# An antibody Fv against a bacterial carrier domain

The starting design is an antibody Fv that sits with both chains against its target, a bacterial carrier domain-containing protein. Every structure and outcome here is computed rather than measured, with effects on binding judged from predicted complexes.

Target sequence: MEQKIIGIILHEVSELNEQLDHKVAIENGENAGLYGLTGVLDSLGLVTLIVAVEQAIEDELGLAISLADERAMSQKNSPFRTIGTLADYIVKVSQEEA

Starting design: VH: QVQLQESGPGLVKPSETLSLTCTVSGGSISRGMEAWGWIRQPPGKGLEWIGSIIVKISTGYNPSLKSRVTISVDTSKNQFSLKMNSMTAADTAVYYCARLPLTGRGGFYPGSHSDFAYWGQGTLVTVSS VL: QSALTQPPSVSGAPGQRVAISCTGSSADIEEIDEVHWYQQLPRTAPKLLIYGNSNRPSGVPDRFSGSQSGTSASLVITGLQPEDEADYFCQSDPNFPIIKVFGTGTKVTVL

In silico complex, binder last:
Amino acid sequence: MEQKIIGIILHEVSELNEQLDHKVAIENGENAGLYGLTGVLDSLGLVTLIVAVEQAIEDELGLAISLADERAMSQKNSPFRTIGTLADYIVKVSQEEA
Amino acid sequence: QVQLQESGPGLVKPSETLSLTCTVSGGSISRGMEAWGWIRQPPGKGLEWIGSIIVKISTGYNPSLKSRVTISVDTSKNQFSLKMNSMTAADTAVYYCARLPLTGRGGFYPGSHSDFAYWGQGTLVTVSS
Amino acid sequence: QSALTQPPSVSGAPGQRVAISCTGSSADIEEIDEVHWYQQLPRTAPKLLIYGNSNRPSGVPDRFSGSQSGTSASLVITGLQPEDEADYFCQSDPNFPIIKVFGTGTKVTVL
């Protein structure tokens, strides 16, 4: 589950990178920065990625999850800082939907 | 040139529900990834974000207002609306609808996406018995 | 209530430079990014002045500039003019792109 989710995120980030002036460093794997002061993405970039990841999770895993909802907004530490924190959050949310 | 216009009652009784509508012209509310929001300003005070929606993607609310606020969209009328329950005198304010920036720092190739903010003129809502 | 902290007022003579700070609170807003600035002339709606920390929309004079570092952002007005007398608000998306937080507002007075 975790490794497959990381793979999905890496794929969607690599696709998004083709539209970015400053690319996400996907070679860093889970430690790659996404959003925030140390991240590459602005708000549009993050929302674009989230929509793509939500769709890919549904297509490949059959799970309908929402990543930009109240649960994400109430986290003390943003789940959107790195690929790793996003993957961890997706695992958490997918277990709550099961 | 996107234009926004608030409409709704200017006077609301305490405990009643406020309903405001924002009509958007010169652009589509469902065209892209744009944040459509409601902001209020009590007389002589600052701006308070009430909530925003990215159509068919996400809705967010100010945590202090969340229990009594709903934002909805009617794409066929190119409108989005605010419903706020249990109004009190403290809710007296000018209410604005706006398109708020979503593309902040850039990072996409030039000309791919660029949004500006647009605000309605605002409507005064007074809560009085 | 979460808000970005701004000085209540700043003033300057025509031609001078003024700066307005915008800082996150220590409790709820530790980092700020994608800081936007709005100018609100008396009895009017806010207008976008700066977006994404430092970008000027078309039609905004180059005497307005913005910057961001860590938990703080700044709006600078050089060559201050009488028409710059207004309220100025910063706005940021603290943790998520859908959540917006406005600054407390700064009144700029031209002497």

Numbering is sequential along each chain, and binder residues are marked heavy or light. Heavy CDR1 and CDR2 cover the target's helical Val47 and Val51, while heavy CDR3 reaches across target Leu44 toward Leu20. Light CDR1 lies by target Leu37, and light CDR3 spans target Ser43 and Met73. Each mutant is compared with its parent, the best design so far.

## The CDR3 loops and their neighbors

Q: What happens with heavy M33N/light P97T?

A: The mutant comes out behind in the prediction. In the parent, heavy Met33 lies against target Leu44, Val47, Thr48 and Val51, and light Pro97 against Ser43, Leu46 and Val47. Polar replacements probably suit this greasy surface poorly, but the mutant cannot be placed reliably.

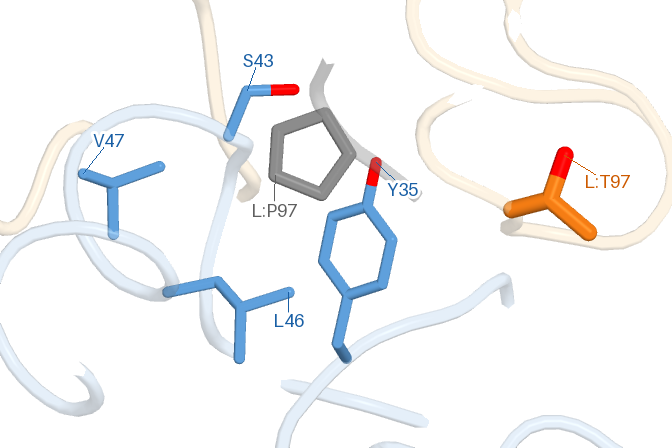
Light P97T is overlaid on the parent's pose, with the old side chain gray, the new one orange, and target Ser43, Leu46 and Val47 blue. Only one of the repeated predictions is pictured each time, with dashes for its possible hydrogen bonds; the description keeps to bonds found in a majority of the models.

Q: How does heavy R105Y/light I99L fare?

A: It is computed to be unfavorable. Heavy Arg105 hydrogen-bonds to the target backbone at Gly39 and Leu41, and light Ile99 touches Met73. Tyrosine may not reproduce arginine's bonds, though an uncertain pose leaves the cause open.

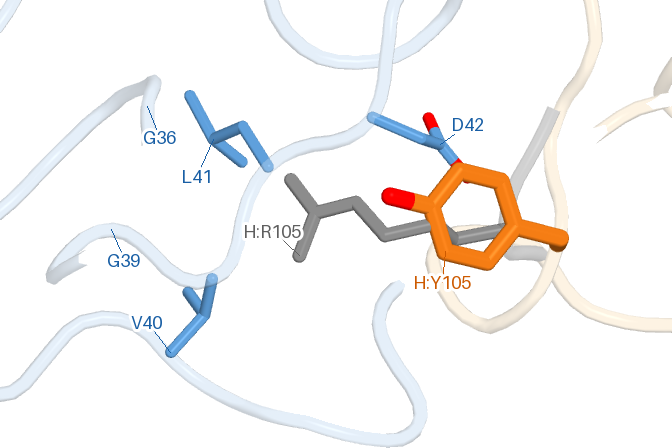
Heavy R105Y is shown with target Gly39 and Leu41.

Q: What about light P94L/I99F?

A: The pair comes out ahead in the prediction and becomes the parent. Light Leu94 reaches target Met73, where proline has no lasting contact, and light Phe99 adds target Ala68 and Asp69 while keeping Met73. Light Asn95 also gains hydrogen bonds to the target backbone. Fuller burial of the methionine plausibly helps, but neither replacement is tested alone.

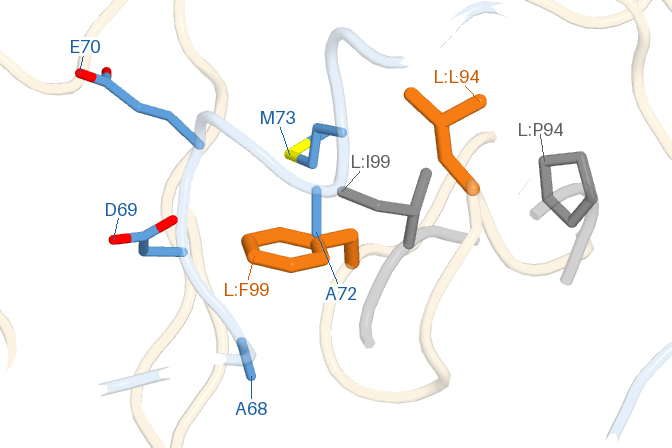
Light P94L/I99F appears with target Ala68, Asp69 and Met73.

Q: What does heavy Y109R/light N95H do?

A: It comes out about level, so the parent stays. Heavy Arg109 trades contact with target Leu44 for bonds to the Glu18 and Gln19 backbone. Light His95 keeps asparagine's bond to target Gln75 but loses those to Ala72, Met73 and Ser78, while adding packing. Gains and losses may cancel.

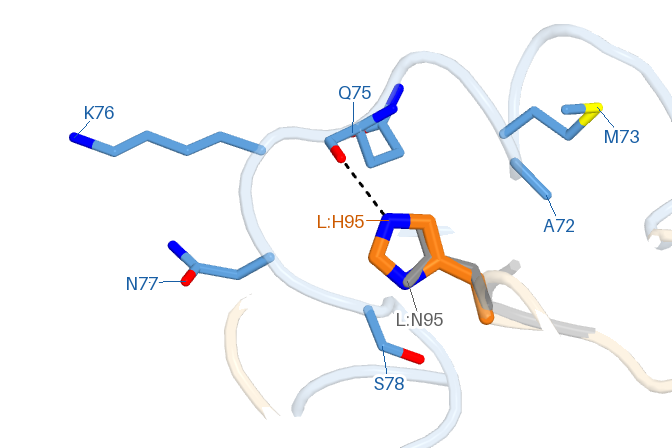
Light N95H is drawn with target Met73, Gln75 and Ser78.

Q: And heavy T103V?

A: It comes out far ahead in the prediction and is carried forward. A methyl replaces a hydroxyl in heavy CDR3, and a residue that grazes target Ser43 now grazes Leu44 too. Elsewhere, light Asp28 gains a bond to target Ser74, while light Glu31 loses its salt bridge to Arg81. Valine may suit the nonpolar surroundings, but such faint direct contacts do not explain so large a gain.

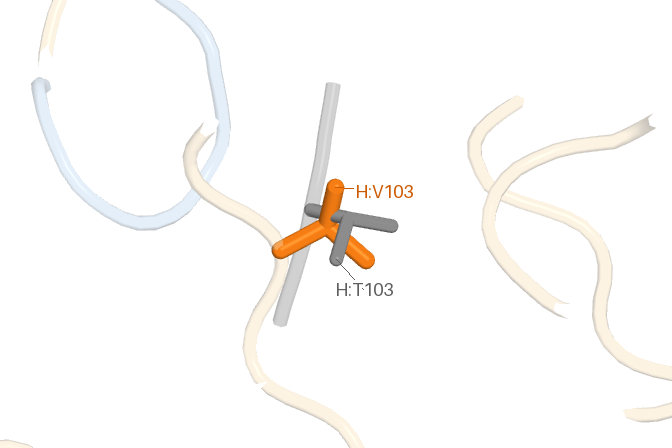
Heavy T103V is shown, with no target residue close enough to draw.

Q: What comes of heavy I57V/G106N?

A: This is computed to be favorable and becomes the parent. In CDR2, heavy Val57 keeps isoleucine's contact with target Val51. Heavy Asn106, replacing a glycine with no settled contact, rests on target Leu20 and His22, bonds to the backbone of Asp21, His22 and Val40, and engages Asp42 through its own backbone. An amide suits exposed loop backbone, although the two replacements' effects are not separated.

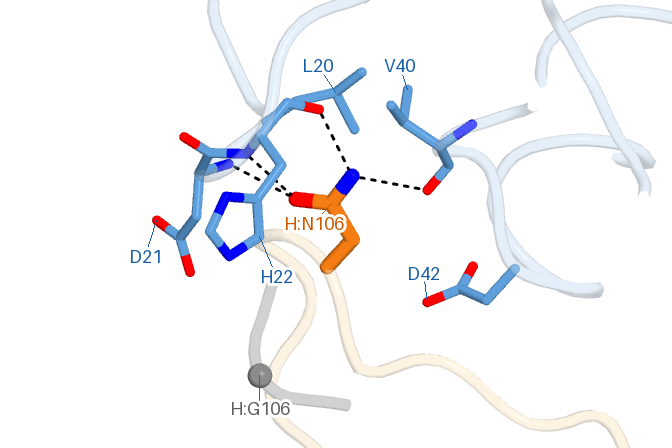
Heavy G106N appears with target Leu20, Asp21, His22, Val40 and Asp42, the old binder overlaid on the new pose.

## Light CDR1 and the CDR3 contacts

Q: How does light I29V fare?

A: It falls far behind in the prediction. Light Ile29 only brushes target Gln75, and valine makes no steady contact. However, its neighbors light Asp28 and Glu30 lose backbone hydrogen bonds to target Lys76 and Gln75, respectively. Isoleucine's extra bulk may hold CDR1 in shape.

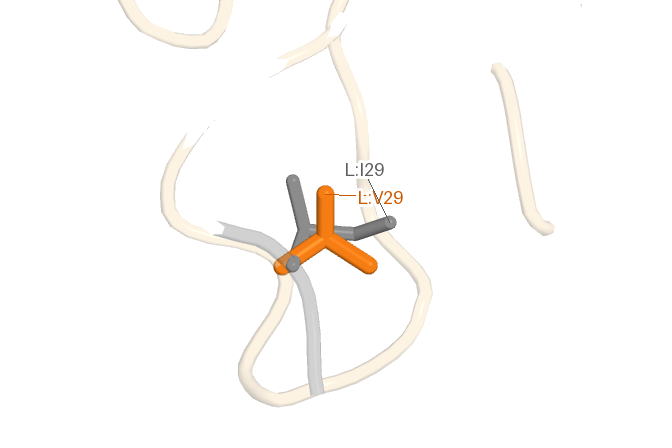
Light I29V is shown with the old binder overlaid on the new pose and no target residue within drawing range.

Q: What happens with heavy N106S/light L94F?

A: The mutant is computed to be strongly unfavorable. Heavy Ser106 merely skims target Asp21, giving up asparagine's hydrogen-bond network, while light Phe94 still meets Met73. Serine is probably too short to bridge the target loops, though the bulkier phenylalanine could also contribute.

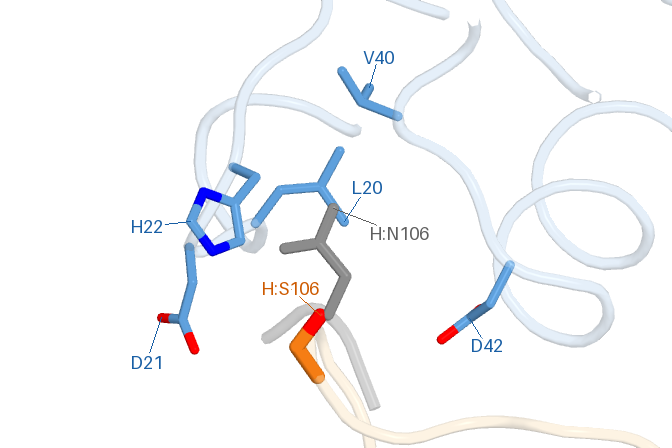
Heavy N106S is drawn with target Asp21, His22 and Val40.

Q: What about light I29K/N95H?

A: It comes out far behind in the prediction. Light Lys29 finds no lasting contact, and the same CDR1 backbone bonds vanish as with valine. Light His95 bonds to target Gln75 but lacks asparagine's bonds to Tyr35, Ala72, Ser74 and Ser78. Histidine's presence in an earlier, level mutant casts suspicion on I29K, but that parent and partner replacement differ.

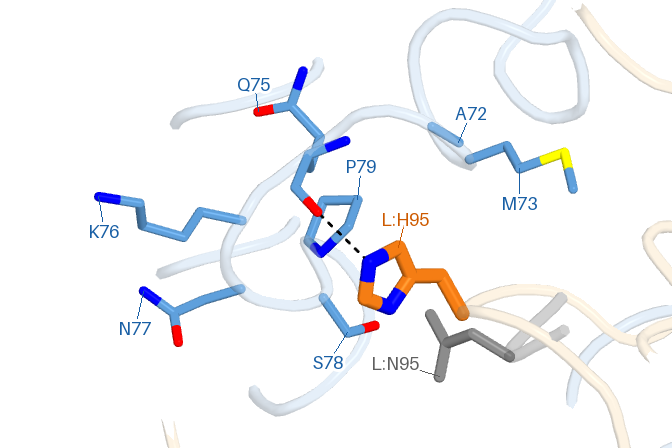
Light N95H appears with target Ala72, Gln75 and Ser78.

Q: What does light L94V/F99H do?

A: The computed effect is strongly unfavorable. Light Val94 hardly reaches target Met73, and light His99 keeps Met73 but lets go of Ala68 and Asp69. A shorter branch and a smaller, more polar ring likely cover this patch less well.

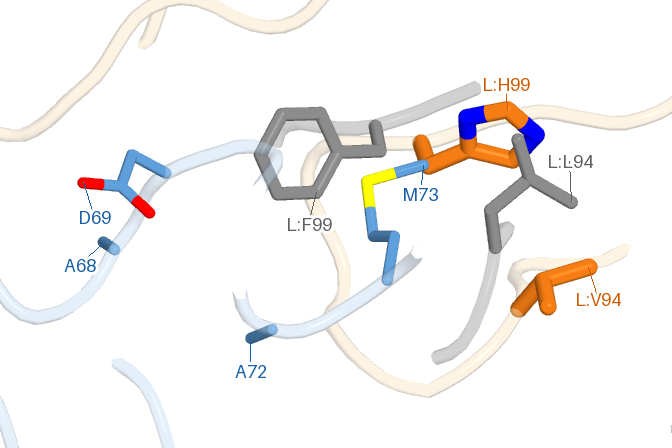
Light L94V/F99H is shown with target Ala68, Asp69 and Met73.

Q: And light F99L alone?

A: The prediction puts it far behind. Light Leu99 touches target Ala72 and Met73 but loses Ala68 and Asp69, and light Asp93 loses its bond to Ser43. This isolates the position: being hydrophobic is apparently insufficient without phenylalanine's broad ring.

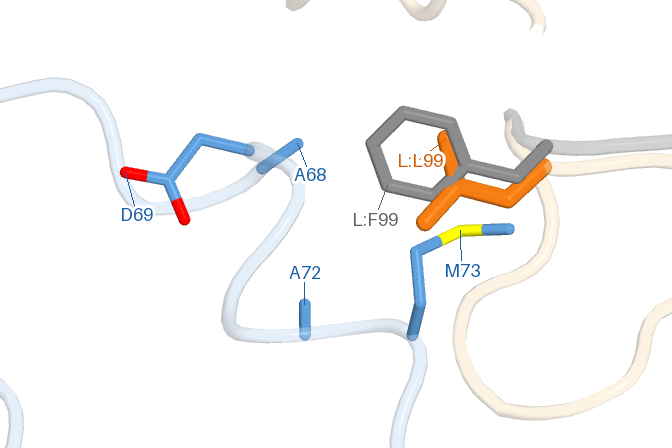
Light F99L is drawn with target Ala68, Asp69, Ala72 and Met73.

## Around target Asp42 and Ser43

Q: What comes of heavy G104S/G107L?

A: It is computed to be roughly neutral and is not kept. Heavy Ser104 turns a glancing contact with target Leu44 into packing. Heavy Leu107 meets target Gln19, Leu20 and Leu44, and its backbone bond shifts from Asp21 to Asp42. The added contact brings no clear benefit, perhaps because this loop bends more easily with glycines.

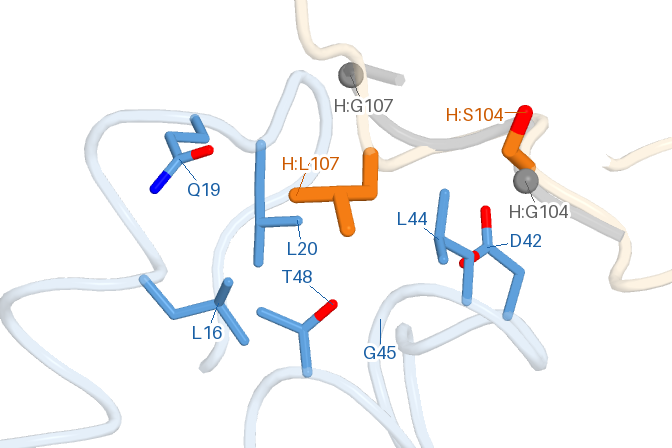
Heavy G104S/G107L appears with target Gln19, Leu20, Asp42 and Leu44.

Q: How does light E34K fare?

A: It comes out behind in the prediction. Light Glu34 hydrogen-bonds to both the backbone and side chain of target Ser43. Lysine abandons these for target Tyr35, Leu41 and Asp42. A positive charge near aspartate looks attractive, but lysine's side chain cannot accept hydrogen bonds, which seems to matter more here.

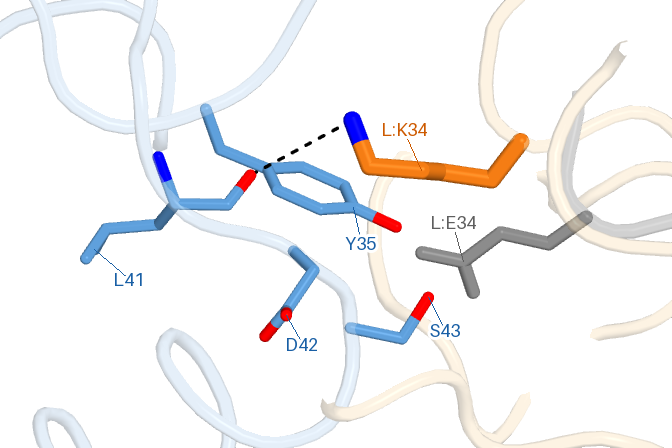
Light E34K is shown with target Tyr35, Leu41, Asp42 and Ser43.

## Along the target from Ala68 to Arg81

Q: What happens with light D28S?

A: The replacement is computed to be unfavorable. Light Asp28 rests on target Ser74 and pairs backbones with Lys76, whereas serine only grazes Gln75 and Lys76. Light Glu30 also loses its salt bridge to target Arg81, suggesting that aspartate helps position the whole loop.

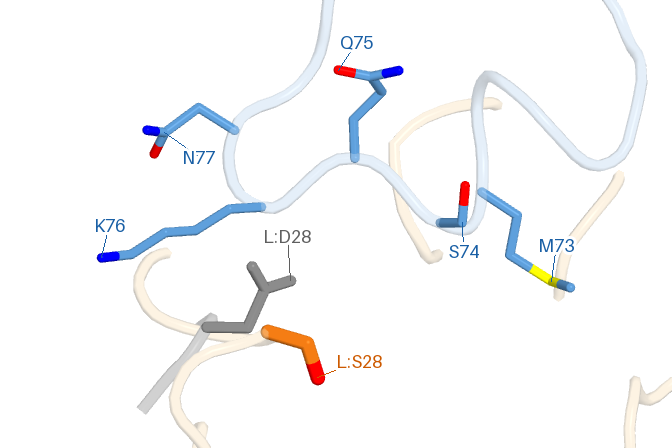
Light D28S is drawn with target Ser74, Gln75 and Lys76.

Q: What about light E30Y/N95K?

A: This mutant lands behind in the prediction. Light Tyr30 makes no stable contact, forfeiting glutamate's hold on target Gln75, Lys76 and Arg81. Light Lys95 bonds to the target backbone at Met73 and Gln75 in place of asparagine's wider network. Both replacements make the binder more positive near a basic patch, which may add to the cost.

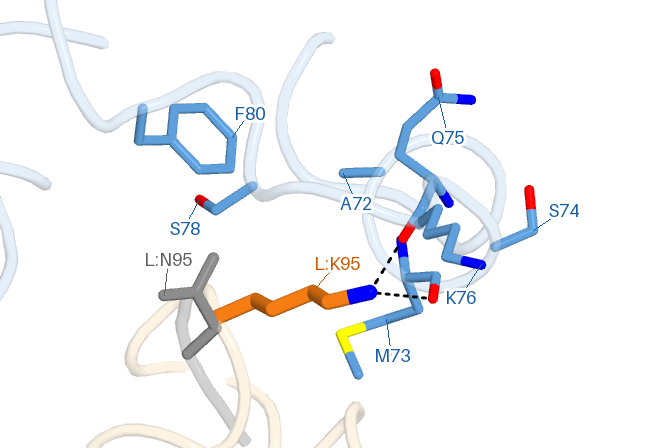
Light N95K appears with target Met73, Gln75 and Ser78.

Q: What does heavy L102I/light F96R do?

A: It is computed to be strongly unfavorable. In the parent, heavy Leu102 covers target Ser43 and Leu44, and light Phe96 nestles among Leu46, Val47, Ile50, Ala68, Ala72 and Phe80. Burying arginine's charge there would probably be costly, but no dependable pose emerges, and the isoleucine may share the blame.

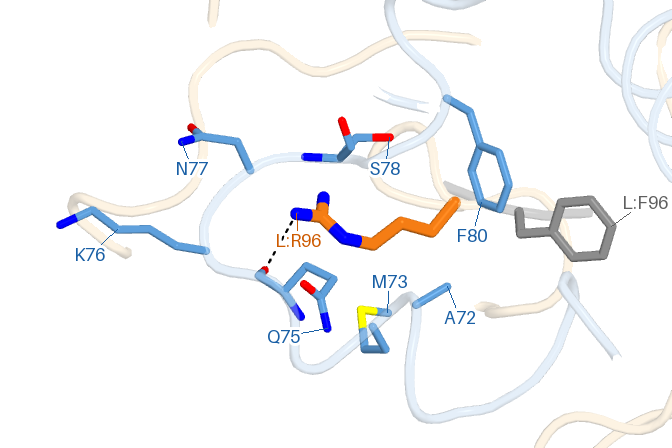
Light F96R is shown with target Ala72, Met73 and Phe80.

Q: And heavy Y61F/light F99L?

A: The pair comes out far behind in the prediction. Heavy Phe61, in CDR2, loses tyrosine's faint touch on target Met73, and light Leu99 again misses Ala68 and Asp69. F99L alone carries a large penalty, so the effect of Y61F remains unclear.

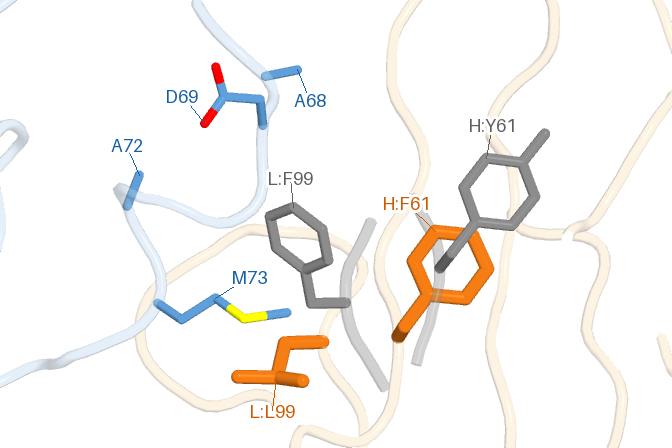
Heavy Y61F/light F99L is drawn with target Ala68, Asp69 and Met73.

## The whole interface

The best design carries heavy I57V/T103V/G106N and light P94L/I99F. It comes out far ahead of the start in the prediction, with a confidently modelled interface.

Final design: VH: QVQLQESGPGLVKPSETLSLTCTVSGGSISRGMEAWGWIRQPPGKGLEWIGSIIVKVSTGYNPSLKSRVTISVDTSKNQFSLKMNSMTAADTAVYYCARLPLVGRNGFYPGSHSDFAYWGQGTLVTVSS VL: QSALTQPPSVSGAPGQRVAISCTGSSADIEEIDEVHWYQQLPRTAPKLLIYGNSNRPSGVPDRFSGSQSGTSASLVITGLQPEDEADYFCQSDLNFPIFKVFGTGTKVTVL

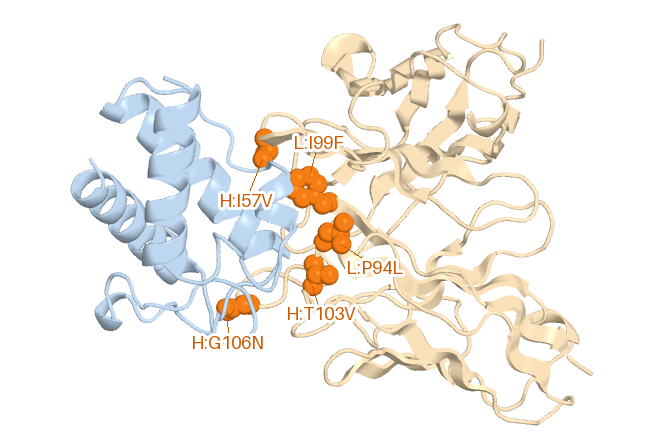
The final complex shows the target in pale blue and the binder in pale orange, with side chains that differ from the start as orange spheres.

Against this target, the predictions favor a hydrophobic center. Light Phe96 fills the pocket around target Ile50 and Phe80, light Leu94 and aromatic Phe99 cover Met73, and heavy Met33 and light Pro97 lie along the helix bearing Leu44 and Val47. At heavy position 103, valine is preferred to threonine.

Around that center, they favor well-placed polar groups: heavy Asn106 and, less certainly, light Asn95 against the target backbone, light Glu34 at target Ser43, and acidic light Asp28 and Glu30 near target Lys76 and Arg81, with light Ile29 between them.

The predictions argue against polar or charged replacements in the center, smaller side chains at light positions 29 and 99, and removing those CDR1 acids. Extra contacts alone are a poor guide: a salt bridge from heavy Lys66 to target Glu70 appears in several mutants that come out behind, and the best design does without it.